# Mutating a minibinder against a Chryseobacterium protein, step by step

The target was a VCBS repeat-containing protein from Chryseobacterium.

Target sequence: MAFNPGWAQQKHEKSVQQQLKNGQGTDDVLEALSGQEFITGDFNGDRQPDTLTVSFVSRIDNSPILINTDLDYDQLIQKTVAKKPILELTSDNLQTLHLNKDNFYILGLDLLQNIGNINTFPGDEIAVILKAADWSGINVCSIYTYSRSGWIKIKETEIREEEIPDIRTRKFKPWKR

Starting binder sequence: MEVLTPKEAIRKVRENPDNPPEISLPPNISFREAREAKEEIRENLPGFYVYTQYDPEEKAFIVRFRRK

The two are predicted to dock like this:
């Protein structure tokens, strides 16, 4: 047989179960899934620097969502979704951008990027990719602009997960297609 | 579909770059282990797009390749 993972995996699972029974290790592996904490730019067009800060918190207790990266993906999704996450971009001087609203099937952000002013109105736009809690490998890159009435989504483009590194490096600009 | 380590997957793709196989990472690995495996594969196959898709029935990430 080309694989015998049942023996090795079963032994690994039993070892993990024993460690959890001993109450060790879970806090040492916790991390935030967002990856990026803030971006800066002139988003409202007033030529003053603005800061957008990522907030990824549990709706249940308003605490930051941290995950145990030693969980398998199914457990990770289940535990994160159970916290009813709120993903927002906050600012001292701009209205909050509510990224997930009632969609709890998110694991944070894959991309948050100031893409410069790409339209005819003053102010920088942003590109956002949510880290979806699904199995499809298909993601959406959303473009937002800031207006007097707050943040407005001006474009969405489907992208493949493997394209995200090229978006980060500006080799691929999904807002131009 | 074979269950392969990152090094085995890289070798298999290099052996048949025009028709790279689909492979499975070992089942029940952690998110961190899957992330590390994907990065190792991606770093060593710069001419390929590397797709991962989780199979909840097998509890494993399936890895697919497409030549850039």
């Amino acid at each position: 047989m080309a694989f015998n993972p049942g023996w090795a995996q079963q032994k690994h699972e039993k070892s993990v179960q024993q460690q959890l029974k001993n109450g060790q290790g879970t806090d040492d592996v916790l991390e935030a899934l967002s990856g990026q904490e803030f971006i800066t730019g002139d988003f409202n067009g007033d030529r003053q620097p603005d800061t957008l800060t990522v907030s990824f918190v549990s709706r249940i207790d308003n605490s930051p969502i941290l995950i145990n990266t030693d969980l398998d993906y199914d457990q990770l999704i289940q535990k994160t979704v159970a916290k009813k996450p709120i993903l927002e971009l906050t600012s001292d001087n701009l209205q909050t951008l509510h990224l997930n609203k009632d969609n709890f099937y998110i694991l944070g952000l894959d991309l948050l990027q100031n893409i410069g002013n790409i339209n005819t109105f003053p102010g920088d736009e942003i590109a956002v990719i949510l880290k979806a809690a699904d199995w499809s490998g298909i993601n959406v890159c959303s473009i937002y602009t800031y207006s007097r009435s707050g943040w407005i989504k001006i474009k969405e483009t489907e992208i493949r997960e493997e394209e995200i590194p090229d978006i980060r490096t500006r080799k691929f600009k999904p807002w131009k297609r | 579909m074979e269950v392969l380590t990152p090094k085995e997957a890289i070798r298999k793709v290099r052996e048949n770059p025009d028709n790279p196989p689909e492979i499975s990472l070992p089942p029940n690995i952690s998110f961190r282990e899957a992330r590390e495996a994907k990065e190792e594969i991606r770093e060593n196959l710069p001419g390929f797009y590397v797709y991962t898709q989780y199979d909840p029935e097998e509890k494993a990430f399936i890895v697919r390749f497409r030549r850039k």

All structures and outcomes described here were predicted by computation, and none was checked in the laboratory.

## Step 1: P27L/Y49D

In the binder, loop residue P27 had no lasting target contact, while Y49 on the first strand grazed the target's E162 and D166. Once P27L/Y49D was introduced, the predicted interaction weakened, and the starting design remained the current lead. The variant could not be placed reliably. An aspartate near two acidic residues may have been repelled, although neither mutation was tested alone.

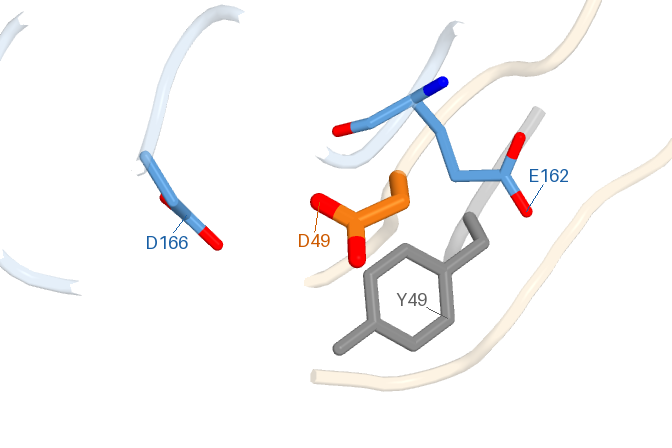
Y49D is shown near target E162 and D166, with the old side chain gray, the new one orange and target residues blue. Only one of the repeated predictions is pictured each time, with dashes for its possible hydrogen bonds; the text follows the consensus of the predictions, so the two can differ.

## Step 2: V3A/F31Y

Binder loop residue V3 touched target F3, while F31 in the second helix lay against target T69, Y73 and L76. For the V3A/F31Y variant, the computed strength of binding grew, making it the current lead. Y31 kept those contacts and its backbone hydrogen bonds to target T69 and L71, and also reached target L33. A3 had no steady partner. The broader aromatic contact may have helped, but the credit could not be divided.

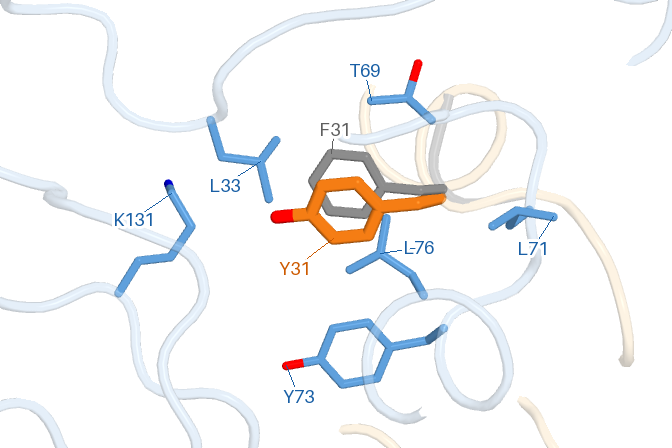
F31Y is shown among target L33, T69, L71, Y73, L76 and K131, with the old binder superimposed on the new pose.

## Step 3: K38Q

K38, in the binder's second helix, formed a salt bridge with target E161. Against the target, K38Q made for a better predicted binder and was kept. The neutral glutamine hydrogen-bonded to E161, and the binder shifted. Its I29, S30 and Y31 gained contacts with target Y73, T69 and W135, respectively, while others disappeared, including R35's salt bridge to target E31. The benefit may have come from this overall repositioning.

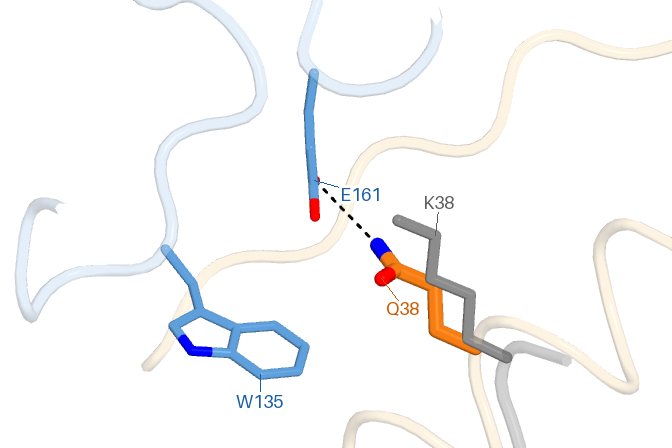
K38Q is shown beside target W135 and E161.

## Step 4: K68R

The binder's C-terminal K68 had no stable partner on the target. With K68R in place, the modelled interaction strengthened, and the mutation was carried forward. R68 formed a salt bridge with target E162, and binder R66 no longer sat near the similarly charged target R160. Arginine's longer reach and broad charged tip probably suited this acidic patch.

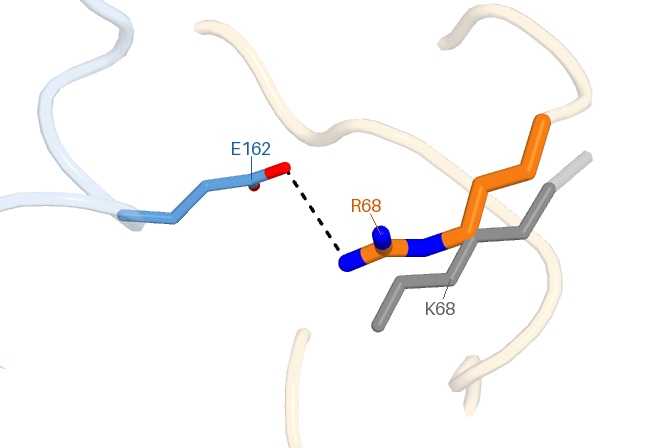
K68R is shown with target E162.

## Step 5: S30T

Binder loop residue S30 hydrogen-bonded to the backbone of target T69 and touched D70. For the S30T variant, predicted binding strength shrank sharply, so the current lead stayed. T30 touched target D70 and L71 without that hydrogen bond, and binder R68 lost its salt bridge. Threonine's branched side chain may have fitted poorly so close to the target loop.

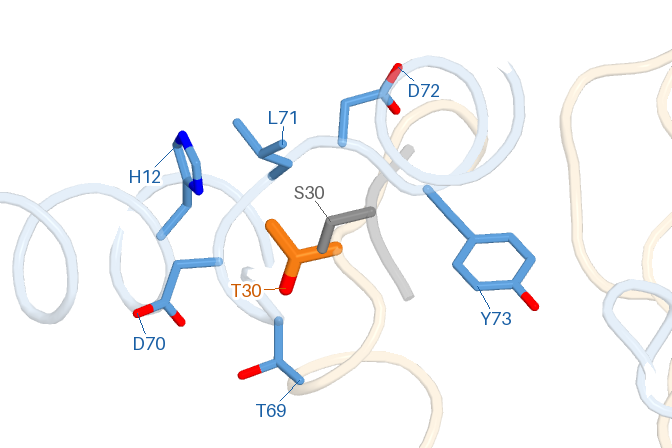
S30T is shown beside target H12 and the stretch from T69 to Y73.

## Step 6: E36A/Q53N/K59M/F61H

The binder's helical E36 had no steady contact. On its strands, Q53 touched target S136, K59 paired with target D74, and F61 rested against target Y73 and W135. These mutations made for a far worse binder in the prediction and were dropped. No dependable pose emerged. Removing a salt bridge while making an aromatic contact more polar was a plausible cause.

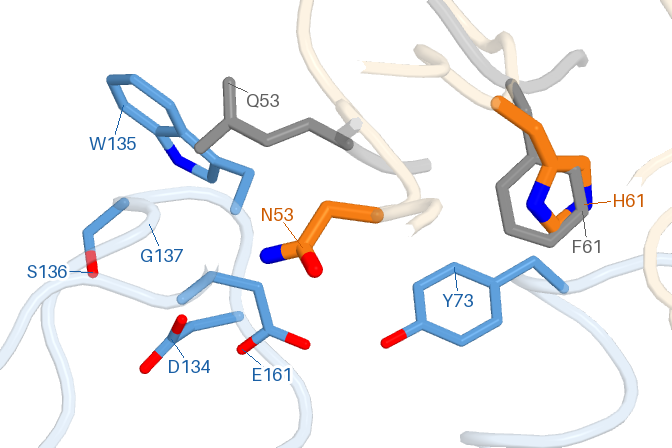
Q53N and F61H are shown with target Y73, E161 and D134 through G137.

## Step 7: S30R/R35H/K59L/F61R

Binder S30 met target T69 and D70, helical R35 touched target W135, K59 paired with target D74, and F61 contacted target Y73 and W135. Once all four were replaced, the predicted interaction weakened greatly, and the current lead was retained. The variant's placement was uncertain, so crowding at position 30 and lost strand contacts were only possible explanations.

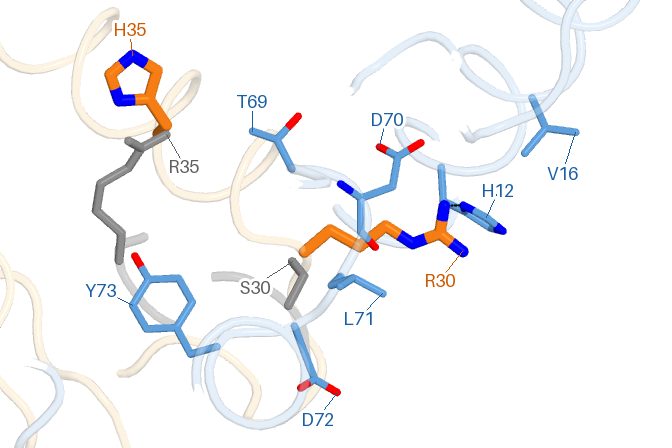
S30R and R35H are shown with target H12, V16 and T69 through Y73.

## Step 8: I29R/R32N/R42N/T52M

Binder loop residue I29 shared a backbone hydrogen bond with target Y73. On the second helix, R32 paired with target E31 and D70, and R42 with target E162, while strand residue T52 touched target W135. For this variant, computed binding strength fell steeply, and it was discarded. R29 kept the backbone bond and N32 hydrogen-bonded to target T69 and D70, but N42 lost contact and M52 only skimmed the surface. Losing salt bridges to an acidic target probably contributed.

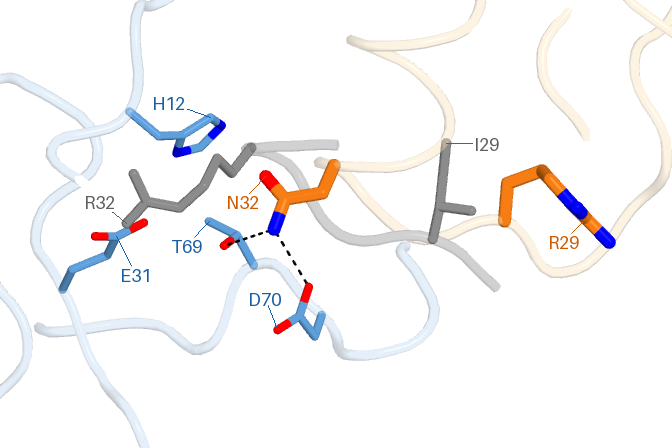
R32N and I29R are shown with target H12, E31, T69 and D70.

## Step 9: A34M

A34, in the binder's second helix, sat against target W135. A34M made for a much poorer predicted binder and was not kept. M34 found no steady contact, and the binder moved, separating Y31 from target L33 and W135 while restoring its contacts with L71 and L76. Methionine was perhaps too long for this position.

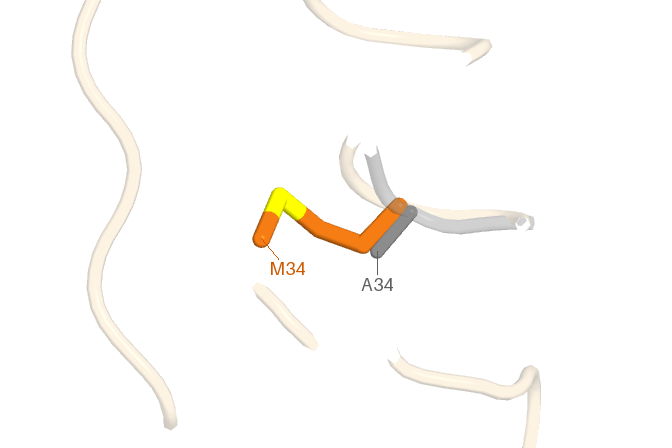
A34M is shown with the old binder superimposed on the new pose and no target residue near enough to draw.

## Step 10: S30A/T52F

Binder S30 bonded to the backbone of target T69, and T52 leaned on target W135. Once S30A/T52F was introduced, the modelled interaction weakened markedly, leaving the current lead in place. In a shifted pose, A30 touched target D70 and F52 made a backbone hydrogen bond to target E161. The bulky ring may have been hard to accommodate, though its effect was not isolated.

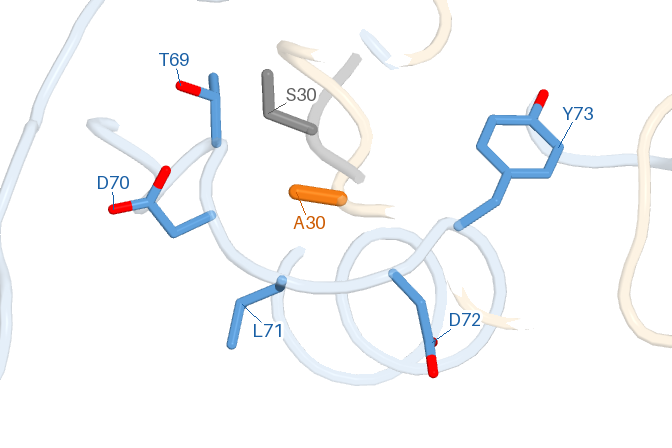
S30A is shown beside target T69 through Y73.

## Step 11: T52F/E58K

Binder T52 contacted target W135, whereas loop residue E58 had no regular partner. For the T52F/E58K variant, expected binding strength shrank greatly, and both mutations were set aside. The binder shifted, F52 only brushed target E161, and K58 stayed unengaged. Because this variant shared T52F with the previous one, the phenylalanine was the likelier cause.

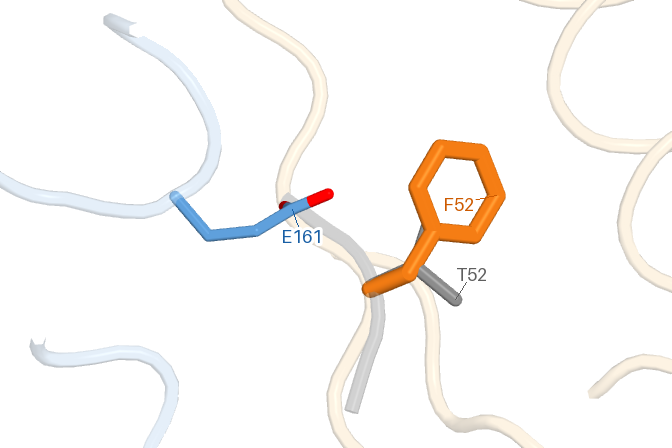
T52F is shown near target E161, with the old binder superimposed on the new pose.

## Step 12: S30A/A34V/Y51A/Q53E

Binder S30 met target T69 and D70, and A34 touched target W135. On the first strand, Y51 contacted target G137 and R160, and Q53 touched target S136. Against the target, this combination made for a better predicted binder and became the current lead.

A30 touched target D70, A51 met target E162, and E53 met target G137, while V34 had no steady contact. The pose shifted, giving binder T52 a backbone hydrogen bond to target E161. Trimming Y51 may have let the strand settle, but no mutation was isolated. Similar shifts had accompanied losses in steps 9 to 11, so movement alone did not explain the gain.

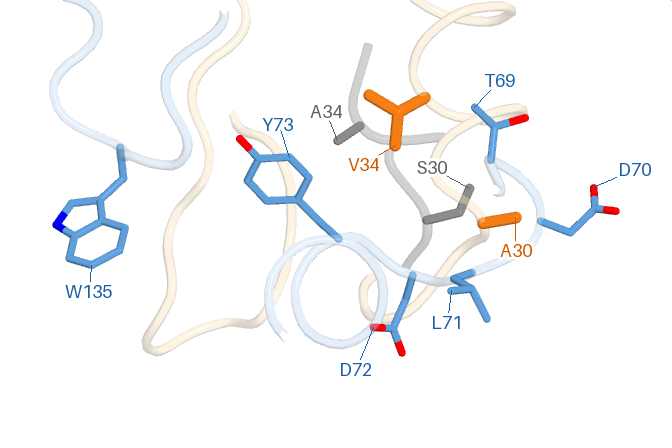
S30A and A34V are shown with target T69 through Y73 and W135.

## Step 13: R35F/Q38K/T52R/K59L

Binder R35 and K59 formed salt bridges with target E31 and D74, while Q38 and the T52 backbone hydrogen-bonded to target E161. Once these mutations were introduced, the predicted interaction weakened severely, and none was retained. The complex could not be modelled with confidence. Replacing two charged partners with hydrophobic residues, reversing K38Q and enlarging position 52 could each have contributed.

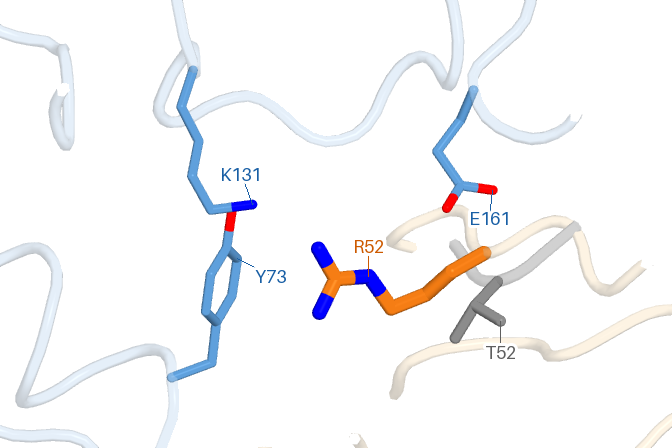
T52R is shown with target Y73, K131 and E161, with the variant superimposed on the earlier design's pose.

## Step 14: R42Y/F61M

The binder's helical R42 now paired with target E161, and F61 on the second strand lay against target Y73. For the R42Y/F61M variant, computed binding strength dropped sharply, so the current lead stood. Y42 merely grazed target P165, M61 lost contact, and binder Q38 and T52 lost their bonds to E161. The pair seemed to disrupt both a polar network and an aromatic contact.

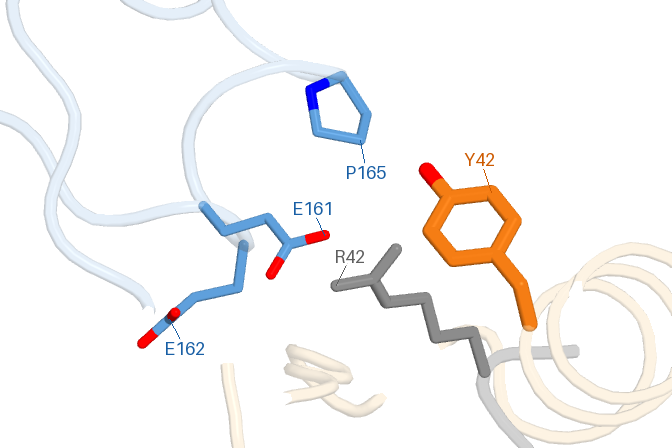
R42Y is shown with target E161, E162 and P165.

## Step 15: R68M

The binder's terminal R68 now formed a salt bridge with target D166. R68M made for a worse predicted binder and was rejected. M68 had no lasting contact, and binder Q38 lost its bond to target E161. Together with step 4, this suggested that the position benefited from both arginine's charge and its shape.

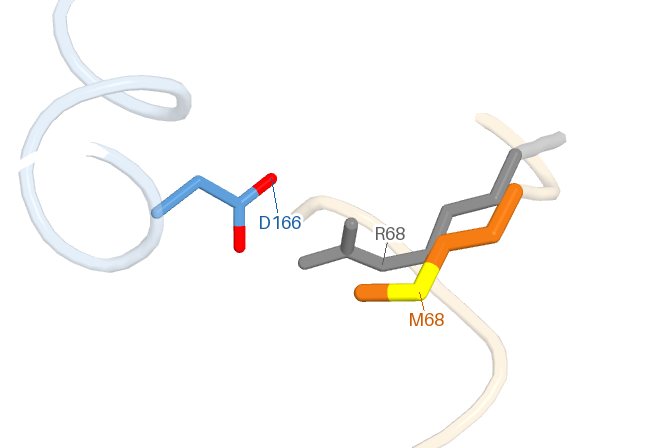
R68M is shown with target D166.

## What the target wants from a binder

The best design came from step 12 and carried V3A/S30A/F31Y/A34V/K38Q/Y51A/Q53E/K68R. It was predicted to bind far better than the start, with a confidently modelled interface.

Final sequence: MEALTPKEAIRKVRENPDNPPEISLPPNIAYREVREAQEEIRENLPGFYVATEYDPEEKAFIVRFRRR

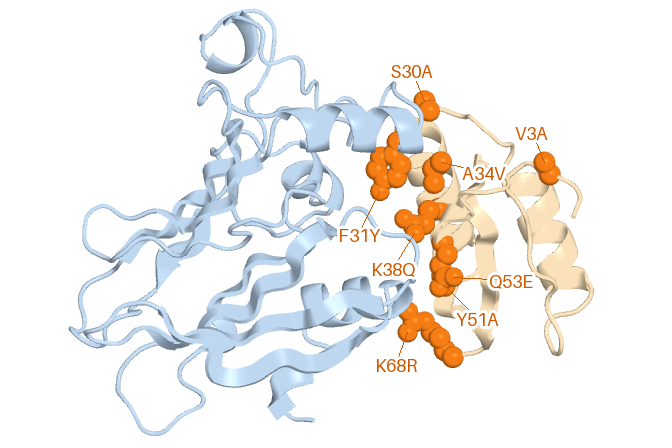
The final complex is shown with the target pale blue, the binder pale orange and side chains that differ from the start as orange spheres.

The predictions favored aromatic binder residues Y31, Y54 and F61 around target Y73, with the backbone at positions 31 and 32 bonded to the target's T69 loop. They also favored positive side chains facing the target's acids: R32 with D70, R35 with E31, R42 with E161, K59 with D74, R66 with E162 and R68 with D166. Single mutations supported arginine at 68, but also neutral glutamine over lysine at 38, so positive charge was not preferred everywhere.

Small residues fared best at binder positions 30 and 34, where the predictions argued against threonine and methionine, respectively. Less directly, combined mutations argued against enlarging T52, placing an acid at 49, replacing F61 or stripping away the salt bridges.